# An antibody Fv against the prophage CP4-57 regulatory protein

The binder covers a lysine-rich helical surface of the bacterial prophage CP4-57 regulatory protein, along with neighbouring loops and strands. All structures and binding effects described here are computed predictions, not measurements.

Target sequence: MHAPSALPETGFLRLKQIIGDPDANPPVPPLVPVKKSTWWKGCANGTYPEPVKIGPRATAWRVEDIRAFIEKCGRAAA

Starting design: VH: QVQLVQSGAEVRKPGASVKVSCKASGDISDDLPISWVRQAPGQGLEWMGGIIPIVGLTNYAQAFQGRVTITANESTSTAYMELSSLRSEDTAIYYCARETDYGDALAYWGAGTLVTVSS VL: DIQMTQSPSTLSASIGDRVTITCRASEGIGNDLAWYQQKPGKAPKLLIYKASKLQSGAPSRFSGSGSGTDFTLTISSLQPDDFATYYCQQDYDYPKTFGGGTKLEIK

This is the structural model for those sequences.
Amino acid sequence: MHAPSALPETGFLRLKQIIGDPDANPPVPPLVPVKKSTWWKGCANGTYPEPVKIGPRATAWRVEDIRAFIEKCGRAAA
Amino acid sequence: QVQLVQSGAEVRKPGASVKVSCKASGDISDDLPISWVRQAPGQGLEWMGGIIPIVGLTNYAQAFQGRVTITANESTSTAYMELSSLRSEDTAIYYCARETDYGDALAYWGAGTLVTVSS
Amino acid sequence: DIQMTQSPSTLSASIGDRVTITCRASEGIGNDLAWYQQKPGKAPKLLIYKASKLQSGAPSRFSGSGSGTDFTLTISSLQPDDFATYYCQQDYDYPKTFGGGTKLEIK
Repeated sequence: MHAPSALPETGFLRLKQIIGDPDANPPVPPLVPVKKSTWWKGCANGTYPEPVKIGPRATAWRVEDIRAFIEKCGRAAA
Repeated sequence: QVQLVQSGAEVRKPGASVKVSCKASGDISDDLPISWVRQAPGQGLEWMGGIIPIVGLTNYAQAFQGRVTITANESTSTAYMELSSLRSEDTAIYYCARETDYGDALAYWGAGTLVTVSS
Repeated sequence: DIQMTQSPSTLSASIGDRVTITCRASEGIGNDLAWYQQKPGKAPKLLIYKASKLQSGAPSRFSGSGSGTDFTLTISSLQPDDFATYYCQQDYDYPKTFGGGTKLEIK
């Protein structure tokens, strides 16, 4: 439901890059438009990709995993 | 309506450890982060660390790294903060607090647990 | 770590005054700033989140402004219930540091 081609081919995304941050300046549009609590619940039960630590205080998701998830959602809706 | 109920006051000697609990009840997203914040007598608020209970991810302030351990028991909706190698400077009120879905600010707070470290 | 500097540390004011309290971040935090009110013997209470959004249940005389590094909490007409200590907090990055506080006293 979004433009996966706007993502880099590899790298990492932080939470607000995934679920969006409409109050940011500039606003950050969502890739996966769900609430924070929904996202974490999905990570725990396998609905959403698992996070990785990219630093001692930095949690992120691999771009490849987010892209694959979004593509899977597009096929299921079809 | 979220309530955060903390365990009772504690007295410890220097060098000991203390473990404080924080149980959430009411209308919940147990998936949202919980933070621990302390306040020494007459002093300001100091963020210690936090946990995302459902996935067990923790973050600690550098000042407490190596001395603080934050855990959660999802089935009981309870978070714990354990502080080791206690010193008199650790005498403080220890608060747990929880975020909401609409922001990362701490909207819900426990009443606090007084920990006194004296010899 | 992002340092949060509040000023003034103590402020004396009279009922009905317009009061401003400032908070400066050591680096840009967007609008990821919260304001809390704390009365003696009580837990802090969230007033403002995302720099300017009023928390449910907070009186409308409280407002927040600013972005980036410079932020202001304003009380438009001071009431007796407003004499308390106020803290800012950045929630942009870990650790989620607090300012040193501003004690608002009756003049």

Binder residues carry H: for the heavy chain or L: for the light chain, and target residues have no prefix. Numbering is sequential along each chain rather than following an antibody scheme. Each trial modifies the best design so far and is compared with it.

## The heavy-chain loops and the helical surface

Problem: H:L32 rests against K36 and S37, and H:I54 against W40, K41 and A44. What happens with H:L32G and H:I54M?

Solution: The variant ranks lower. Glycine makes no steady contact, and methionine keeps K41 and A44 but loses W40. Either loss of packing could be responsible.

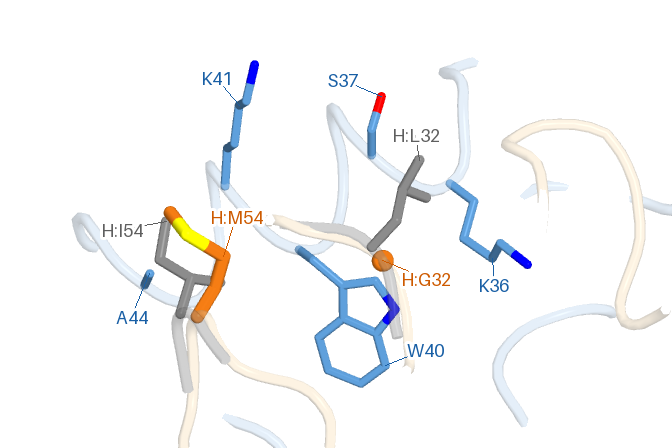
H:L32G and H:I54M near K36, S37, W40, K41 and A44, with old side chains gray, new ones orange and target residues blue. Dashes in these pictures mark polar contacts in a single prediction; the description keeps to bonds found in a majority of the models.

Problem: H:I52 lies against W40, while H:N59 only grazes K53, P56 and R57. How do H:I52V and H:N59D fare?

Solution: The pair ranks higher and is carried forward. Valine still meets W40, and aspartate forms a salt bridge with K53. That charge pairing is a plausible cause, though the trial does not isolate it.

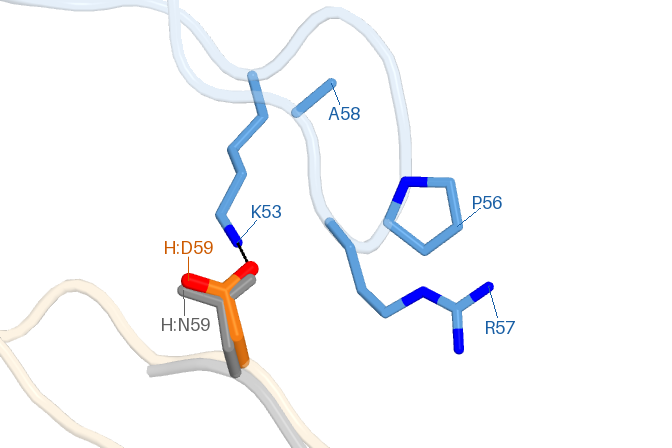
H:N59D beside K53, P56 and R57.

Problem: H:D101 touches K35 and hydrogen-bonds to the K36 and S37 backbone and the S37 side chain. H:D104 forms salt bridges with K16 and K36. What follows from lengthening both, with H:D101E and H:D104E?

Solution: This design ranks lower. H:E101 keeps the hydrogen bonds, but H:E104 merely lies against K16. The extra methylene may carry its polar tip out of position for K36.

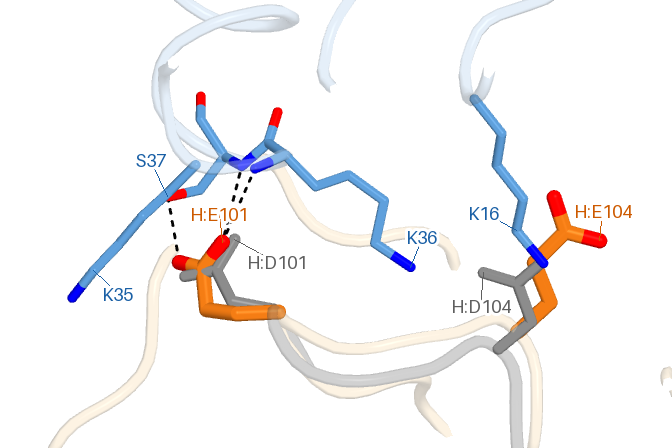
H:D101E and H:D104E with K16, K35, K36 and S37.

Problem: H:D31 touches S37 and forms a salt bridge with K41, while H:L32 contacts K36 and S37. What do H:D31N and H:L32F do?

Solution: They rank far lower, and no reliable bound arrangement emerges. Phenylalanine might crowd the helix, but there are no dependable contacts to check this against.

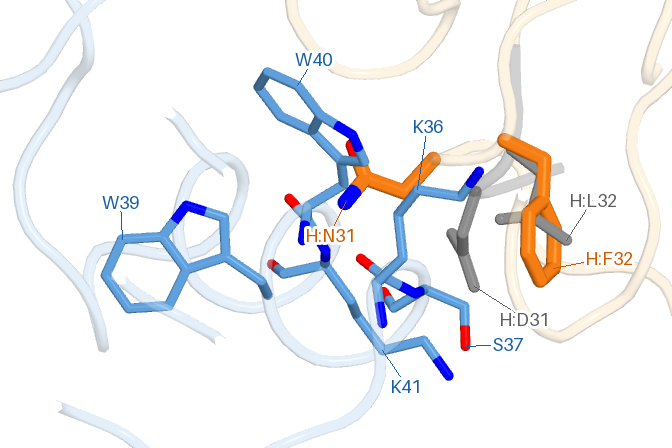
H:D31N and H:L32F laid onto the earlier design's pose, near K36, S37 and K41.

Problem: H:D59 pairs with K53, H:D104 pairs with K16 and K36, and L:D32 sits near the like-charged D21. What is the effect of H:D59N, H:D104G and L:D32E?

Solution: The combination ranks lower. L:E32 forms a salt bridge with K16 but stays near D21, while H:N59 and H:G104 only brush the target. The lost polar links to K53 and K36 probably outweigh the gain.

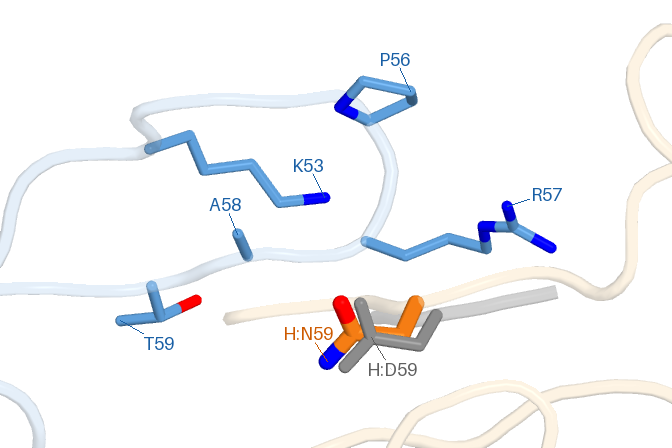
H:D59N near K53, P56, R57 and A58.

Problem: H:I28 has no steady target contact. How does H:I28V compare?

Solution: It ranks about level and is not kept. Valine makes no steady contact either, which may explain the indifference. Elsewhere, L:D93 gains a salt bridge with R14, and H:D31 loses its contact with K41.

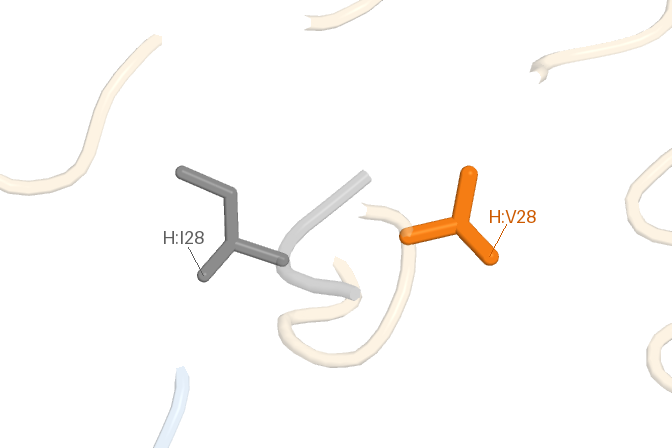
H:I28V with the old binder laid onto the new pose and no target residue close enough to draw.

Problem: H:D31 contacts S37 and K41, H:L57 touches W40 and P51, and H:D101 hydrogen-bonds to K36 and S37. What comes of H:D31W, H:L57Y and H:D101Y?

Solution: The design ranks far lower and cannot be placed confidently on the target. Three large rings may be too much to accommodate, but none can be singled out.

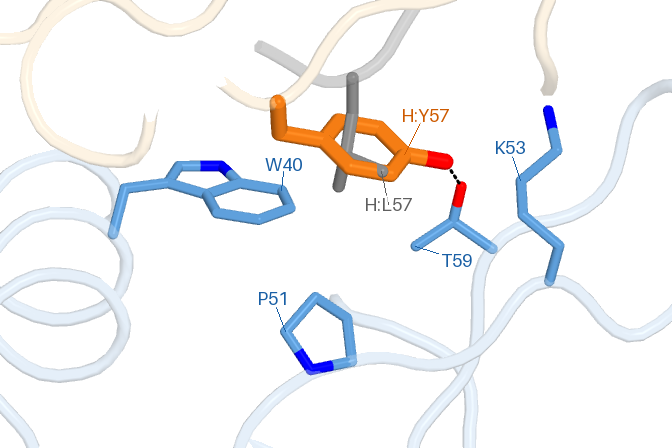
H:L57Y near W40, P51 and K53.

## Around K53 and R57

Problem: L:Y94 lies against R57. What happens with L:Y94K?

Solution: The substitution ranks far higher and joins the best design so far. Lysine still lies against R57, which gains a hydrogen bond from the H:Y60 backbone and loses its contacts with L:D1 and L:P95. Two neighbouring positive charges would normally repel, so the benefit may come from letting R57 settle against the heavy chain.

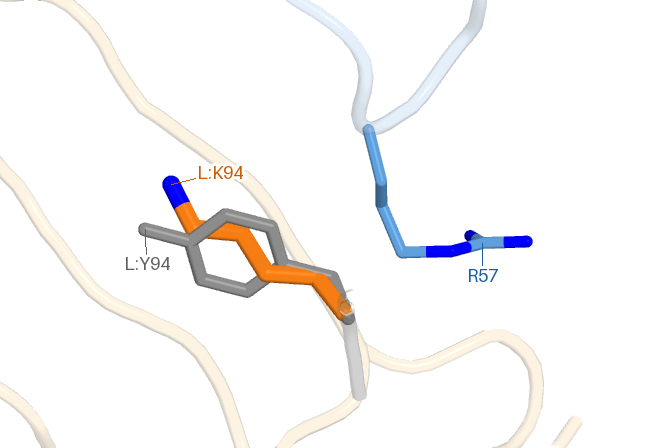
L:Y94K beside R57.

Problem: H:T58 hydrogen-bonds to K53 through its backbone. How does H:T58W fare?

Solution: It ranks far lower. The bond to K53 survives, but the one between H:Y60 and R57 disappears. The bulky indole may disturb this stretch of backbone.

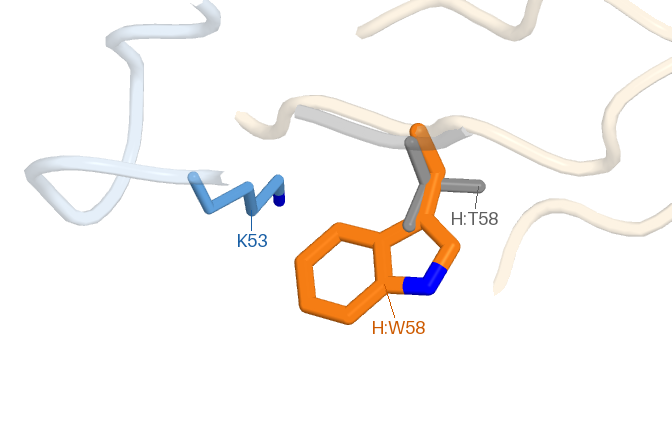
H:T58W beside K53.

## Across both chains

Problem: H:V52 touches W40, and the H:G103 backbone hydrogen-bonds to K36. L:K50 pairs with D21, touches D23 and sits near the like-charged K16. What results from H:V52I, H:G103P and L:K50E?

Solution: Together they rank far lower. Isoleucine keeps W40, but proline loses the K36 bond, and glutamate puts negative charge beside D21 and D23. H:D59 and H:Y60 also lose R57, which pairs with L:D1 again. Charge repulsion and a stiffened loop are both plausible causes.

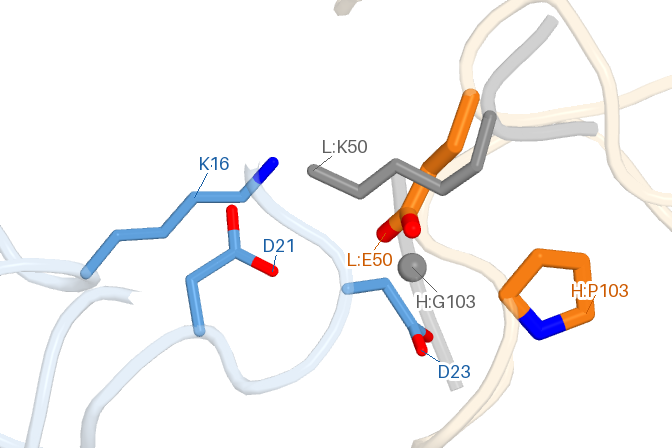
L:K50E and H:G103P, shown with K16, D21 and D23.

Problem: H:D31 touches S37 and pairs with K41, H:V55 contacts W40, C43 and A44, and the H:G103 backbone bonds to K36. What do H:D31F, H:V55M and H:G103S bring?

Solution: This set ranks higher, and all three are carried forward. Phenylalanine lies against S37 and K41 without the salt bridge, methionine extends to P51, and serine preserves the backbone bond. H:I28 now touches S37, while H:I54 leaves K41. Broader nonpolar packing may explain the gain, though the credit cannot be divided.

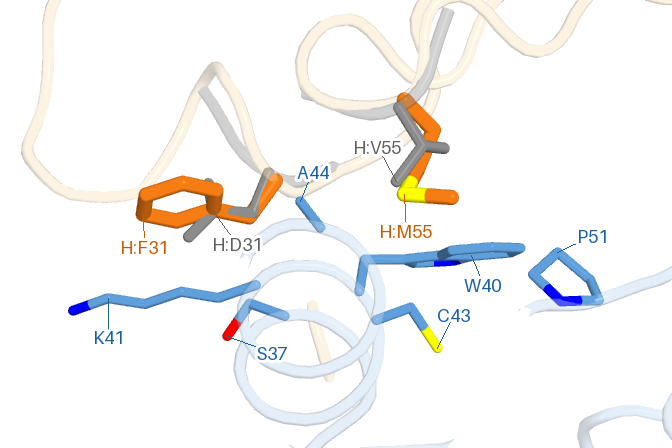
H:V55M and H:D31F with S37, W40, K41, C43, A44 and P51.

Problem: H:V52 meets W40, H:D59 pairs with K53 and touches R57, and L:D93 has no steady contact. How do H:V52A, H:D59E and L:D93S compare?

Solution: The variant ranks far lower, with no trustworthy model of the complex. Alanine may leave a gap at W40 and glutamate may overshoot K53, but both ideas are conjecture.

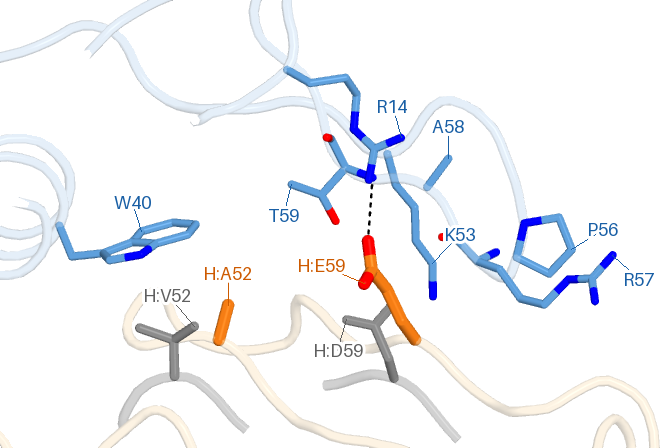
H:D59E and H:V52A near W40, K53 and R57.

## Contacts with the lysines and W40

Problem: H:D59 pairs with K53 and touches R57, while H:D101 touches K35 and hydrogen-bonds to K36 and S37. What follows from H:D59E and H:D101N?

Solution: These substitutions rank lower. Asparagine preserves the contacts at H:101, whereas glutamate keeps R57 but trades the K53 salt bridge for a hydrogen bond to T59. That trade may be the cost, although removing a negative charge near K35 could also matter.

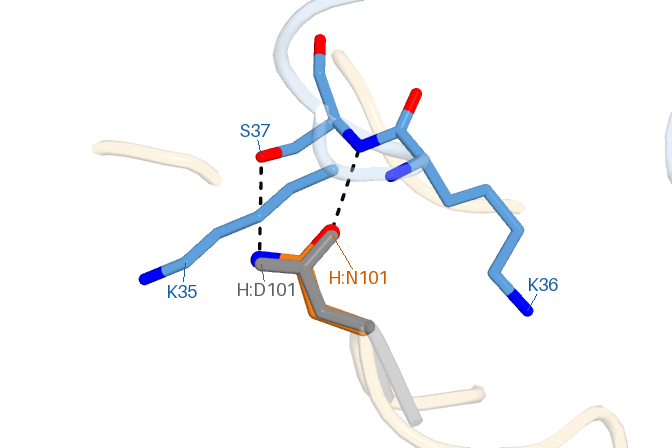
H:D101N with K35, K36 and S37.

Problem: H:D104 forms salt bridges with K16 and K36. What does H:D104N alone do?

Solution: The ranking is essentially unchanged, and aspartate stays. Asparagine gives up both salt bridges but hydrogen-bonds to K36. Glutamate and glycine lacked such a link, which suggests that a short polar side chain reaching K36 matters more than charge.

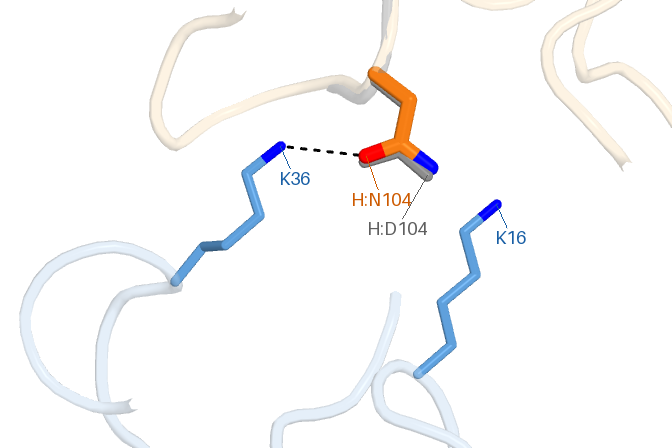
H:D104N with K16 and K36.

Problem: H:L57 rests against W40. What is the effect of H:L57T?

Solution: Threonine ranks lower. It makes no steady contact, and H:I54 loses W40 too. The shorter, more polar side chain probably breaks up the hydrophobic cluster around the tryptophan.

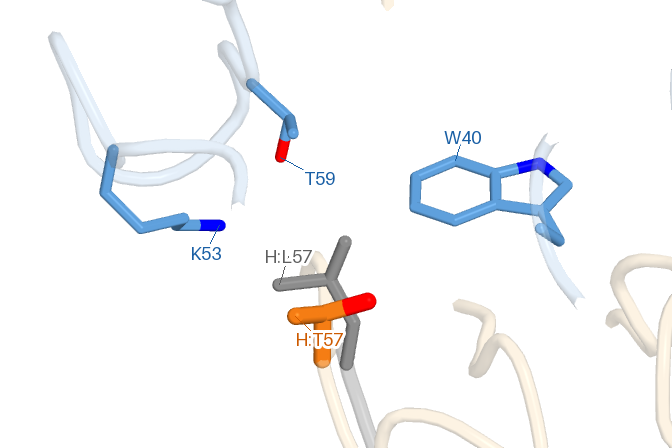
H:L57T near W40, K53 and T59.

Problem: H:L32 contacts K36 and S37, and L:K94 lies against R57. How do H:L32S and L:K94T fare?

Solution: The pair ranks far lower. Serine makes no steady contact, and threonine only skims R57, which returns to L:D1 and loses H:Y60. H:I28 also leaves S37, and H:D101 loses its bond to the K36 backbone. Loosening at either site could account for the drop.

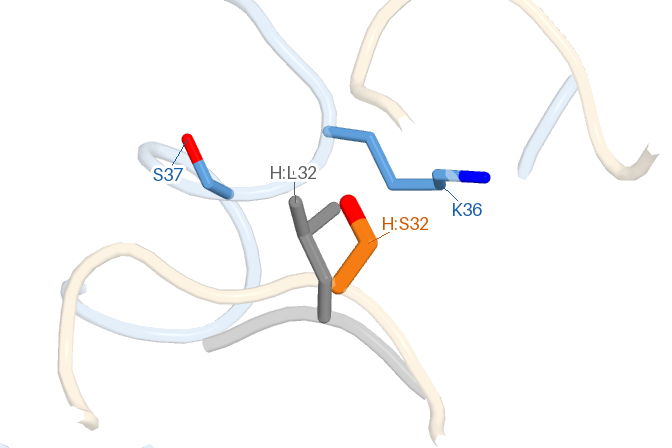
H:L32S near K36 and S37.

## What this target wants from a binder

The best design overall carries H:D31F, H:I52V, H:V55M, H:N59D, H:G103S and L:Y94K. It ranks far higher than the starting design, and its predicted interface is confident.

Final design: VH: QVQLVQSGAEVRKPGASVKVSCKASGDISDFLPISWVRQAPGQGLEWMGGIVPIMGLTDYAQAFQGRVTITANESTSTAYMELSSLRSEDTAIYYCARETDYSDALAYWGAGTLVTVSS VL: DIQMTQSPSTLSASIGDRVTITCRASEGIGNDLAWYQQKPGKAPKLLIYKASKLQSGAPSRFSGSGSGTDFTLTISSLQPDDFATYYCQQDYDKPKTFGGGTKLEIK

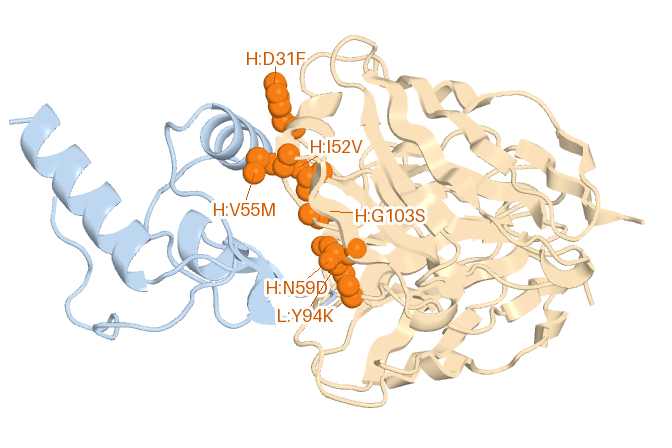
The whole final complex, with the target pale blue, the binder pale orange and side chains that differ from the start as orange spheres.

The predictions favor a nonpolar cluster around W40, made of H:V52, H:I54, H:M55 and H:L57, with H:F31 and H:L32 covering the nearby helix. At K36 and S37 they favor a polar network: H:E99, H:D101, the backbones of H:T100 and H:S103, and aspartate or asparagine at H:104.

Around K53 and R57, the favored arrangement is aspartate at H:59, threonine at H:58 and lysine at L:94, with the H:Y60 backbone bonding to R57. L:K50 and L:K53 supply positive charge to the target's D21 and D23.

On their own, tryptophan at H:58 and threonine at H:57 are predicted to be harmful. Small residues at H:32, glutamate at H:59 or H:104, proline at H:103 and negative charge at L:50 also look best avoided, though each is tested only alongside other substitutions.